# Designing a minibinder against a ribonuclease P protein

The target is the protein component of ribonuclease P from Bacillota, which assists a catalytic RNA in processing transfer RNA precursors.

Target sequence: MLREERRLRSAEDFKKVYLEGRGVRGRFITLRFKRGRKEITRFGLAPARIIRSAVMRNRLKRRIREICRAYQDDVKHNYDIVINISSAAVNASYRELEKDFLYVMRRAGLLEIKSREQQ

The binder is a helical protein of 94 residues, starting from this sequence: QSFEEKLADFKIALAKLFAASKSGESTKDLRKAAKKAFDNWRDAALKKLVKDEAAKSSLDEDDFSALFGEIFDFEDALDEFEEKGGEELFELLQ

A model of the two together, with the target as the first chain:
Amino acid sequence: MLREERRLRSAEDFKKVYLEGRGVRGRFITLRFKRGRKEITRFGLAPARIIRSAVMRNRLKRRIREICRAYQDDVKHNYDIVINISSAAVNASYRELEKDFLYVMRRAGLLEIKSREQQ
Amino acid sequence: QSFEEKLADFKIALAKLFAASKSGESTKDLRKAAKKAFDNWRDAALKKLVKDEAAKSSLDEDDFSALFGEIFDFEDALDEFEEKGGEELFELLQ
Repeated sequence: MLREERRLRSAEDFKKVYLEGRGVRGRFITLRFKRGRKEITRFGLAPARIIRSAVMRNRLKRRIREICRAYQDDVKHNYDIVINISSAAVNASYRELEKDFLYVMRRAGLLEIKSREQQ
Repeated sequence: QSFEEKLADFKIALAKLFAASKSGESTKDLRKAAKKAFDNWRDAALKKLVKDEAAKSSLDEDDFSALFGEIFDFEDALDEFEEKGGEELFELLQ
């Protein structure tokens, strides 16, 4: 699971990202993000409230956290990121969620440019 | 204007918007009014949440992520009102 230090944990930090940050909308998720107050990039999750099942909301949070963990080293440092999870995500496969995550992260300019371009 | 009054104004603006949509009346001005009322409510709710967290120091991530999920739902529903109609807004008010 995503390490505790990579979790956005306070209402104030969530508020700042929501009010001051930039947004990028995907098919299943929407990113909001800003420069963070810590070097390590942190993720916060906010599933849509129209998803009435708490079990389903918690399942979606777990799946998105796992994707965050899998790509955390590919994401730029010094950001606070809030991920809104749309009700459209309820029936999405892991692969579809992963693709959408990478799509919005790339559009936000949050992915590190490492390999060939550095050479 | 108190937080409770801002919430009441937002609910009234949504009810007016929903009624106009069902009757086939113009919704342009009512959508603008609902968005303004939403913004007022949202800002007060966020201020209150941060204040409550500071006072209790024990708010769970689930407590404030629920508010941000709700804000996302209303914002999305208002932005897409012309295509989706008002039924999602009505459900969100329940």

The target's site includes a helix bearing Ala11, Phe14, Lys15 and Tyr18, with strand residues such as Leu45 and Asn84 nearby. Around them lie many positive side chains, including Arg9, Arg25, Arg32, Arg49, Lys61 and Arg65.

All structures and binding outcomes here are computed, and none is measured in the laboratory. Each trial makes replacements in the binder and is compared with the parent, the best design up to that point.

## Trial 1: Position 75

Glutamate 75, in the binder's third helix, changes to phenylalanine. The glutamate forms a hydrogen bond with target Tyr18 and a salt bridge with target Arg32.

For binding to the target, this replacement is predicted to be very harmful. No reliable bound arrangement emerges, and the starting design remains the parent. A bulky hydrocarbon ring can reproduce neither polar interaction, which probably explains the loss.

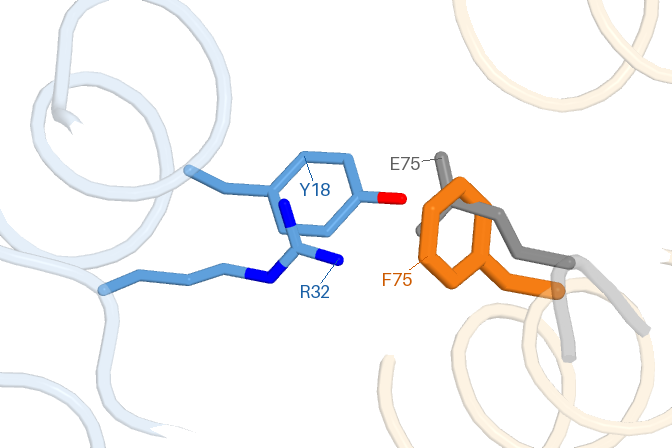
Glutamate 75 to phenylalanine near target Tyr18 and Arg32, with the old side chain gray, the new one orange and target residues blue. These views use one predicted model apiece and draw its polar contacts as dashes; the description keeps to bonds found in a majority of the models.

## Trial 2: Positions 46, 65 and 75

Leucine 46 changes to isoleucine, serine 65 to glutamine and glutamate 75 to glutamine. The leucine, in the second helix, rests against target Lys15 and Leu19. The serine only grazes target Leu45, Ala46 and Lys61, while the glutamate pairs with Tyr18 and Arg32.

It seems from the prediction that this variant binds more strongly than the parent, so it takes over. Binder Ile46 now meets target Lys15 and Tyr18. Binder Gln65 reaches Leu45 and hydrogen-bonds to Lys61, and binder Gln75 gives up the salt bridge but keeps the bond to Tyr18. Binder Arg42 also gains a hydrogen bond to that tyrosine. Glutamine's longer reach at 65 may help, although no single replacement can be credited.

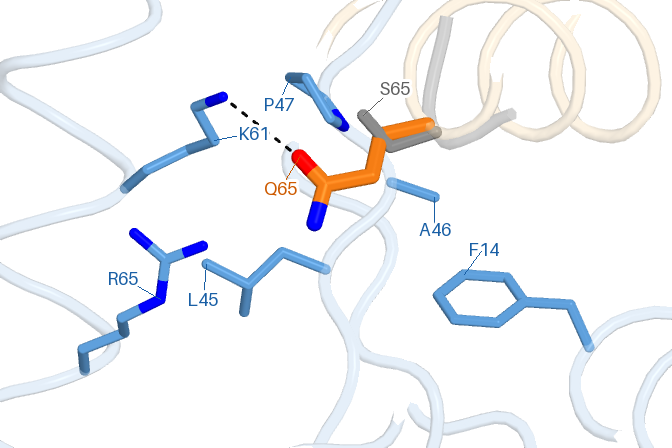
Serine 65 to glutamine among target Leu45, Ala46, Lys61 and Arg65.

## Trial 3: Positions 70, 72 and 75

Glutamate 70 changes to serine, phenylalanine 72 to histidine and glutamine 75 to tyrosine. The glutamate forms a salt bridge with target Arg49. The phenylalanine sits among target Tyr18, Arg32, Ala46, Val82 and Asn84, and the glutamine bonds to Tyr18.

If these replacements are introduced, binding is expected to weaken sharply, so the parent stays. The complex cannot be modelled with confidence. Possible causes are the lost charge pair, a smaller and more polar ring at 72, and crowding at 75.

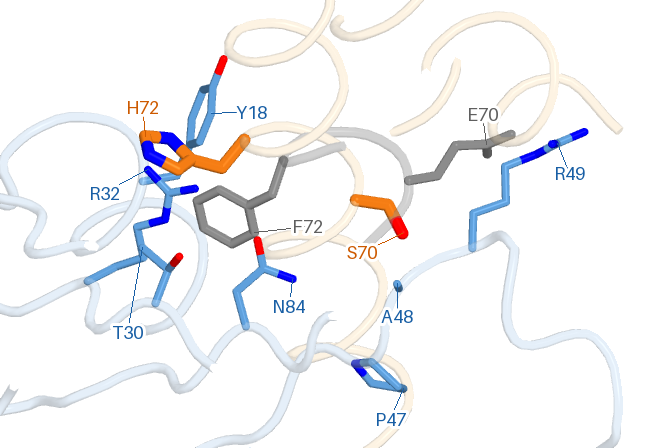
Phenylalanine 72 to histidine and glutamate 70 to serine, with target Tyr18, Arg32, Arg49 and Asn84.

## Trial 4: Positions 61 and 71

Glutamate 61 changes to serine and isoleucine 71 to alanine. The glutamate pairs with target Arg9 and Arg65, while the isoleucine lies against target Tyr18.

For this variant, predicted affinity declines steeply. It has no dependable placement on the target and is dropped. Both new side chains are short, so the binder probably loses both electrostatic attraction and hydrophobic cover for the tyrosine.

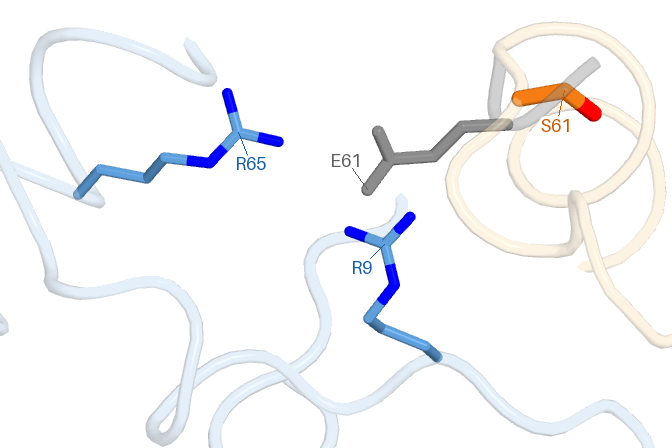
Glutamate 61 to serine beside target Arg9 and Arg65.

## Trial 5: Positions 46, 68 and 94

Isoleucine 46 and phenylalanine 68 both change to tyrosine, and glutamine 94 to methionine. The isoleucine touches target Lys15 and Tyr18, and the phenylalanine touches Phe14 and Lys15. The terminal glutamine makes a backbone hydrogen bond with target Arg52.

When it comes to this combination, modelled binding gets much worse. The binder's position becomes uncertain, and the parent is kept. The tyrosines may crowd the target helix or bury a hydroxyl without a partner, but their effects are not separated from the methionine's.

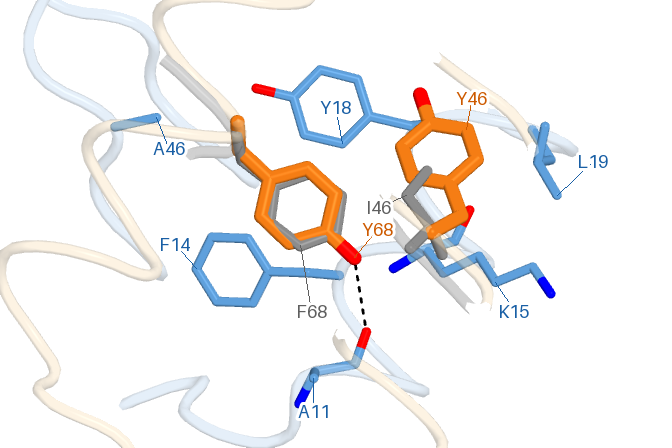
Phenylalanine 68 and isoleucine 46 to tyrosine, near target Phe14, Lys15 and Tyr18.

## Trial 6: Positions 65, 71 and 72

Glutamine 65 changes to glutamate, isoleucine 71 to leucine and phenylalanine 72 to methionine. The glutamine contacts target Leu45 and Lys61. The other two flank target Tyr18, with the phenylalanine also reaching the strands.

The combination is predicted to be harmful for binding and is set aside. Binder Glu65 gains salt bridges with target Lys61 and Arg65, and binder Leu71 still touches Tyr18. However, binder Met72 misses Ala46 and Val82, and binder Arg42 loses its hydrogen bond to Tyr18. Extra charge pairs apparently need not compensate for a looser fit elsewhere.

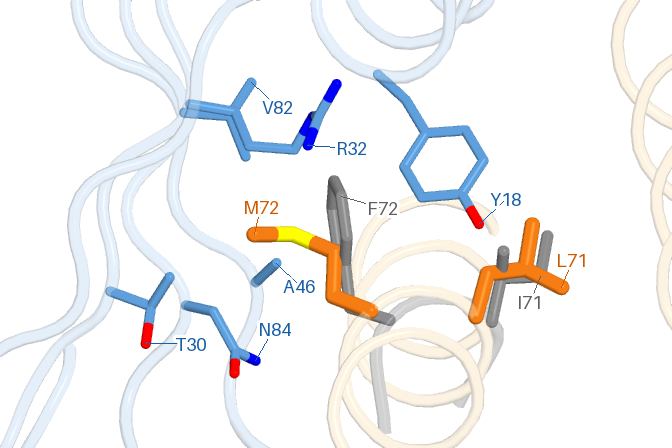
Phenylalanine 72 to methionine and isoleucine 71 to leucine, with target Tyr18, Arg32, Ala46, Val82 and Asn84.

## Trial 7: Positions 61, 76 and 92

Glutamate 61 changes to lysine, aspartate 76 to isoleucine and leucine 92 to tyrosine. The glutamate pairs with target Arg9 and Arg65, and the aspartate with Arg25 and Arg32. The leucine, in the fourth helix, makes a backbone hydrogen bond with target Arg49.

This variant seems, in the model, to bind less strongly than the parent, which is retained. Binder Tyr92 lies against target Arg49 and Ile50, but binder Lys61 finds no stable partner and Ile76 merely rests on target Arg25. Removing acids from such a positive surface is the likely cost.

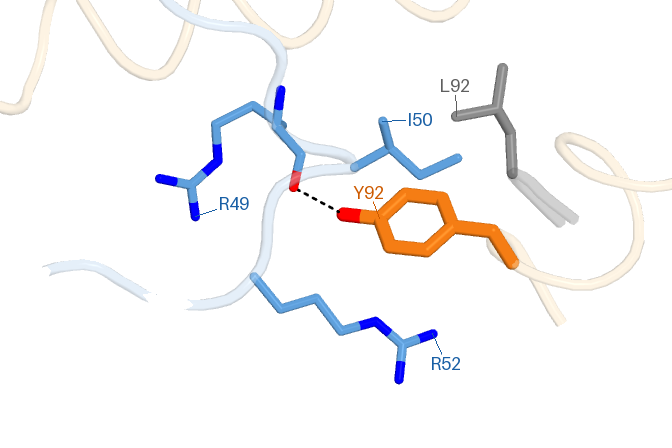
Leucine 92 to tyrosine near target Arg49, Ile50 and Arg52.

## Trial 8: Positions 15 and 72

Alanine 15 changes to leucine and phenylalanine 72 to tyrosine. The alanine, in the first helix, has no lasting target contact, while the phenylalanine lies between target Tyr18 and the strands.

If both are introduced, binding is predicted to improve, and this variant becomes the parent. Binder Tyr72 keeps the ring's contacts except with target Val82, and binder Phe68 regains contact with Tyr18. A hydroxyl may suit the polar surroundings of target Arg32 and Asn84. Binder Leu15 stays off the interface but could contribute through the fold.

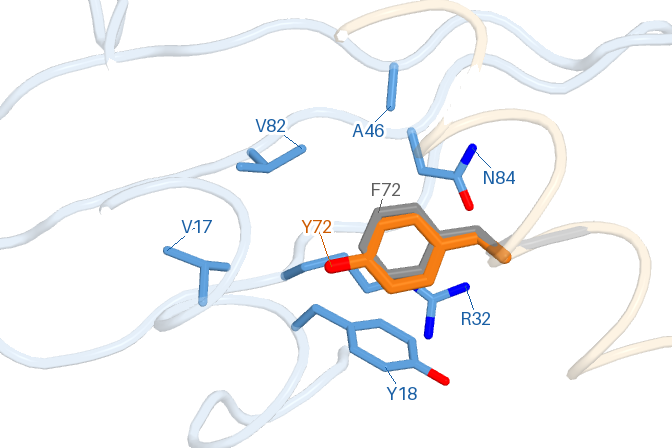
Phenylalanine 72 to tyrosine among target Tyr18, Arg32, Val82 and Asn84.

## Trial 9: Position 75

Glutamine 75 changes to methionine. The glutamine both lies against target Tyr18 and hydrogen-bonds to it.

For the methionine variant, computed affinity falls greatly, and the glutamine stays. Methionine still touches the tyrosine, but the hydrogen bond disappears. Since the two side chains are similar in size, the polar group probably matters. Glutamate and glutamine both supply that bond, whereas phenylalanine cannot and tyrosine may be too long to place it.

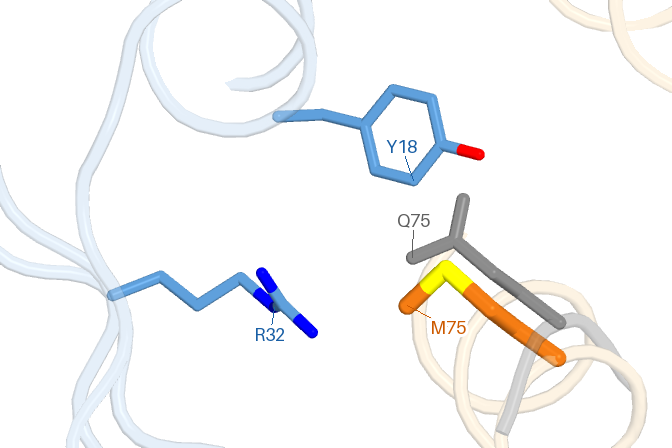
Glutamine 75 to methionine beside target Tyr18 and Arg32.

## Trial 10: Positions 71, 74 and 94

Isoleucine 71 changes to phenylalanine, phenylalanine 74 to leucine and glutamine 94 to methionine. The isoleucine contacts target Tyr18. The other two only brush target Arg49, with the glutamine also near Arg52.

With this set, predicted binding gets far worse. No convincing complex results, and the parent stands. A ring at 71 may crowd Tyr18, or the change at 74 may disturb the binder's own packing.

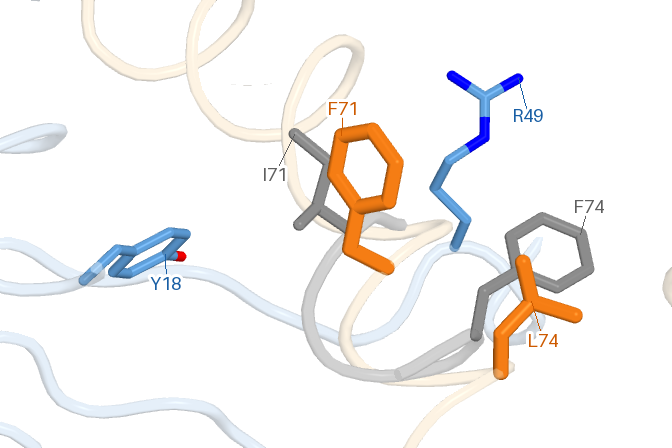
Isoleucine 71 to phenylalanine and phenylalanine 74 to leucine, with target Tyr18 and Arg49.

## Trial 11: Positions 68 and 91

Phenylalanine 68 changes to leucine and glutamate 91 to lysine. The phenylalanine spans target Phe14, Lys15 and Tyr18, while the glutamate touches target Ile50.

For binding, the pair is computed to be severely harmful. It yields no trustworthy docking and is discarded. Leucine may underfill the space along the target helix, and lysine brings positive charge toward an arginine-rich loop. Either could be responsible.

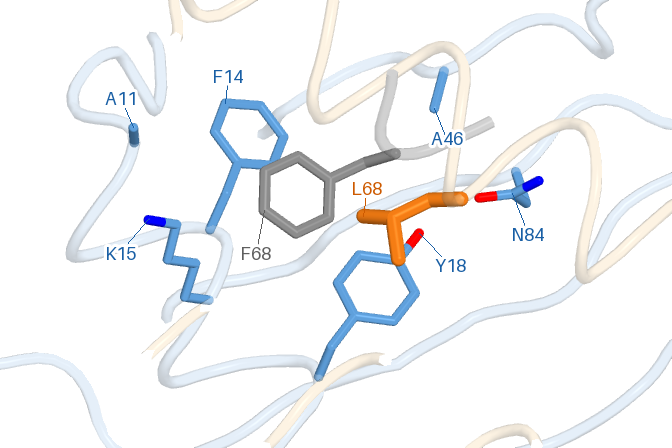
Phenylalanine 68 to leucine near target Phe14, Lys15 and Tyr18.

## Trial 12: Positions 62, 65 and 94

Aspartate 62 changes to glutamate, glutamine 65 to valine and glutamine 94 to aspartate. The first two residues both bond to target Lys61, and glutamine 65 also touches Leu45. Glutamine 94 skims target Arg49 and Arg52.

The prediction suggests that this variant binds much less strongly, so the parent continues. Its bound arrangement is unresolved. Valine's side chain cannot hydrogen-bond and a longer acid may sit differently, so the grip on target Lys61 plausibly suffers.

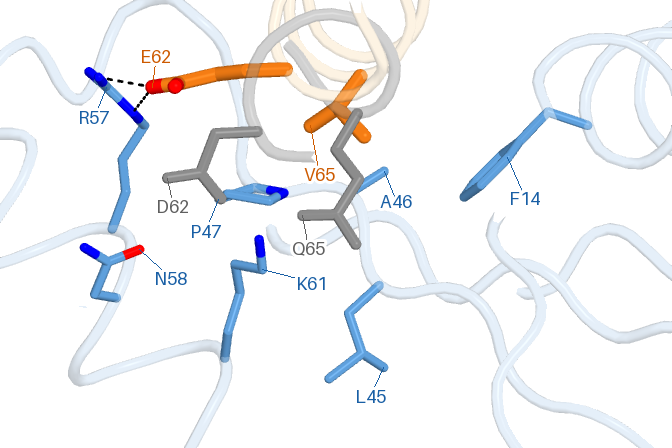
Glutamine 65 to valine and aspartate 62 to glutamate, with target Phe14, Leu45 and Lys61.

## Trial 13: Position 80

Glutamate 80 changes to serine. The glutamate forms a salt bridge with target Arg25.

If serine is introduced, binding is expected to stay about the same, and the parent is unchanged. The serine makes no persistent target contact. The bridge may be dispensable because binder Asp76 also pairs with Arg25.

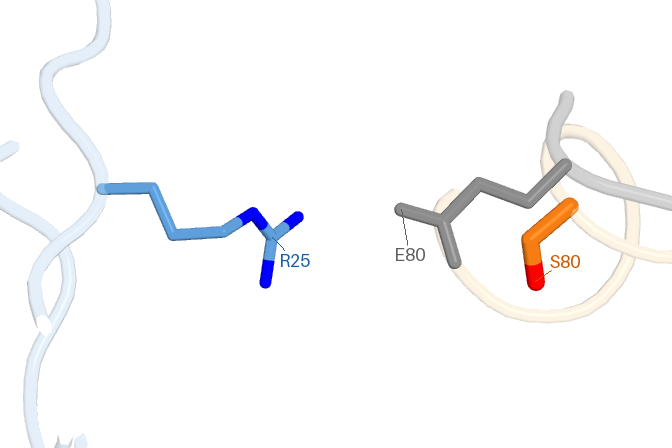
Glutamate 80 to serine beside target Arg25.

## Trial 14: Position 64

Phenylalanine 64 changes to isoleucine. The ring lies against target Arg9 and Phe14.

For the isoleucine variant, predicted affinity improves, making it the new parent. Isoleucine keeps the contact with target Phe14 and meets Ala11 in place of Arg9. A compact, branched hydrocarbon probably fits the start of this helix more snugly than a ring.

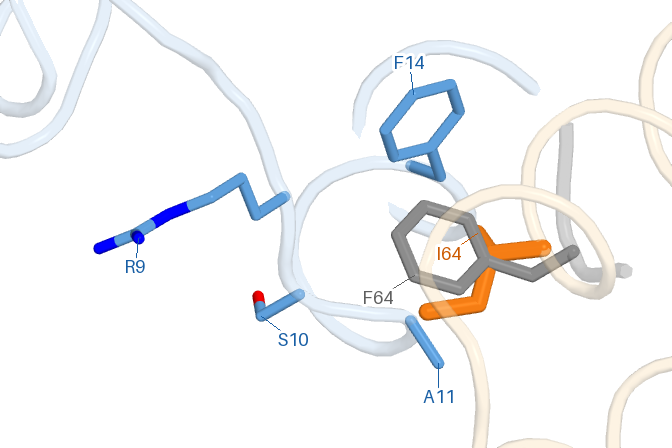
Phenylalanine 64 to isoleucine near target Arg9, Ala11 and Phe14.

## Trial 15: Positions 53, 72 and 88

Glutamate 53 changes to aspartate, tyrosine 72 to leucine and glutamate 88 to serine. Glutamate 53 touches target Ser10 and hydrogen-bonds to the Ala11 backbone. The tyrosine contacts target Tyr18, Arg32 and Asn84, and glutamate 88 is just within reach of Ile50.

When it comes to these replacements, modelled binding gets worse, and none is kept. Binder Asp53 preserves the backbone bond but loses target Ser10, and binder Ser88 has no regular contact. Binder Leu72 loses target Arg32, as does binder Asp76. The shorter side chains may leave the interface less well filled.

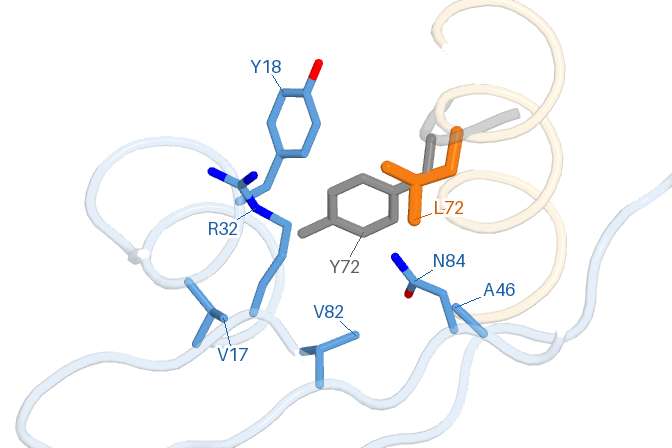
Tyrosine 72 to leucine among target Tyr18, Arg32 and Asn84.

## Trial 16: Positions 38 and 65

Phenylalanine 38 changes to tryptophan and glutamine 65 to arginine. The phenylalanine, in the second helix, lightly touches target Tyr18. The glutamine contacts target Leu45 and Lys61.

These replacements are predicted to be very harmful for binding. The binder has no well-defined placement, and the parent holds. The new arginine may be repelled by target Lys61 and Arg65, and tryptophan's bulk could also interfere.

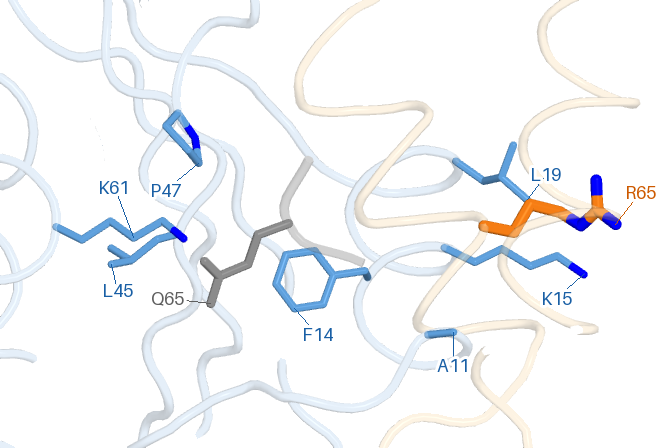
Glutamine 65 to arginine near target Phe14, Leu45 and Lys61.

## Trial 17: Position 50

Valine 50 changes to leucine. The valine, in the second helix, touches target Ala11.

The leucine variant seems, by prediction, to bind about as strongly as the parent, so valine stays. Leucine extends to target Glu12 and Lys15 as well, but brushing these flexible, charged side chains probably adds little.

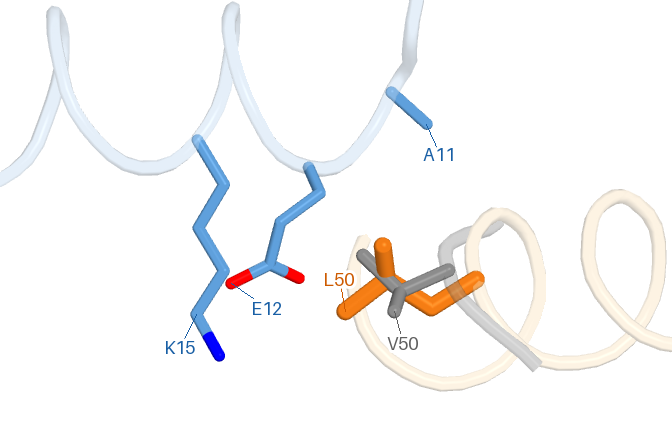
Valine 50 to leucine beside target Ala11, Glu12 and Lys15.

## The resulting design

The best design comes from trial 14 and carries binder Leu15, Ile46, Ile64, Gln65, Tyr72 and Gln75. It is predicted to bind far better than the starting design, with a confidently modelled interface.

Final sequence: QSFEEKLADFKIALLKLFAASKSGESTKDLRKAAKKAFDNWRDAAIKKLVKDEAAKSSLDEDDIQALFGEIYDFQDALDEFEEKGGEELFELLQ

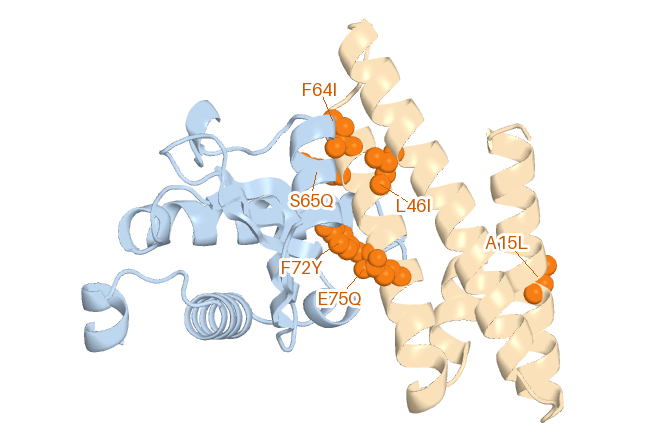
The final complex, with the target pale blue, the binder pale orange and side chains that differ from the start as orange spheres.

## What this target wants

The predictions favor close hydrophobic packing along the target helix from Ala11 to Tyr18, supplied by binder Ile46, Ile64, Phe68 and Ile71. Beside it, they favor an aromatic ring at binder position 72, with tyrosine in the best design, and a moderately sized hydrogen-bonding partner for target Tyr18 at 75, such as glutamine. Single replacements give the clearest evidence at 64 and 75, while the other preferences rest on combined changes.

Around this center, the favored designs keep acids at binder positions 61, 62, 70 and 76 facing the target's positive side chains, and glutamine at 65 bonding to target Lys61. Binder Glu53 and Asp73 hold the target backbone. Positions 50 and 80 appear more tolerant.

The predictions argue against nonpolar side chains at 75 and, less directly, against resizing the packing residues at 68 and 71, stripping several acids or adding positive charge at the interface. Extra contacts alone do not ensure better predicted binding.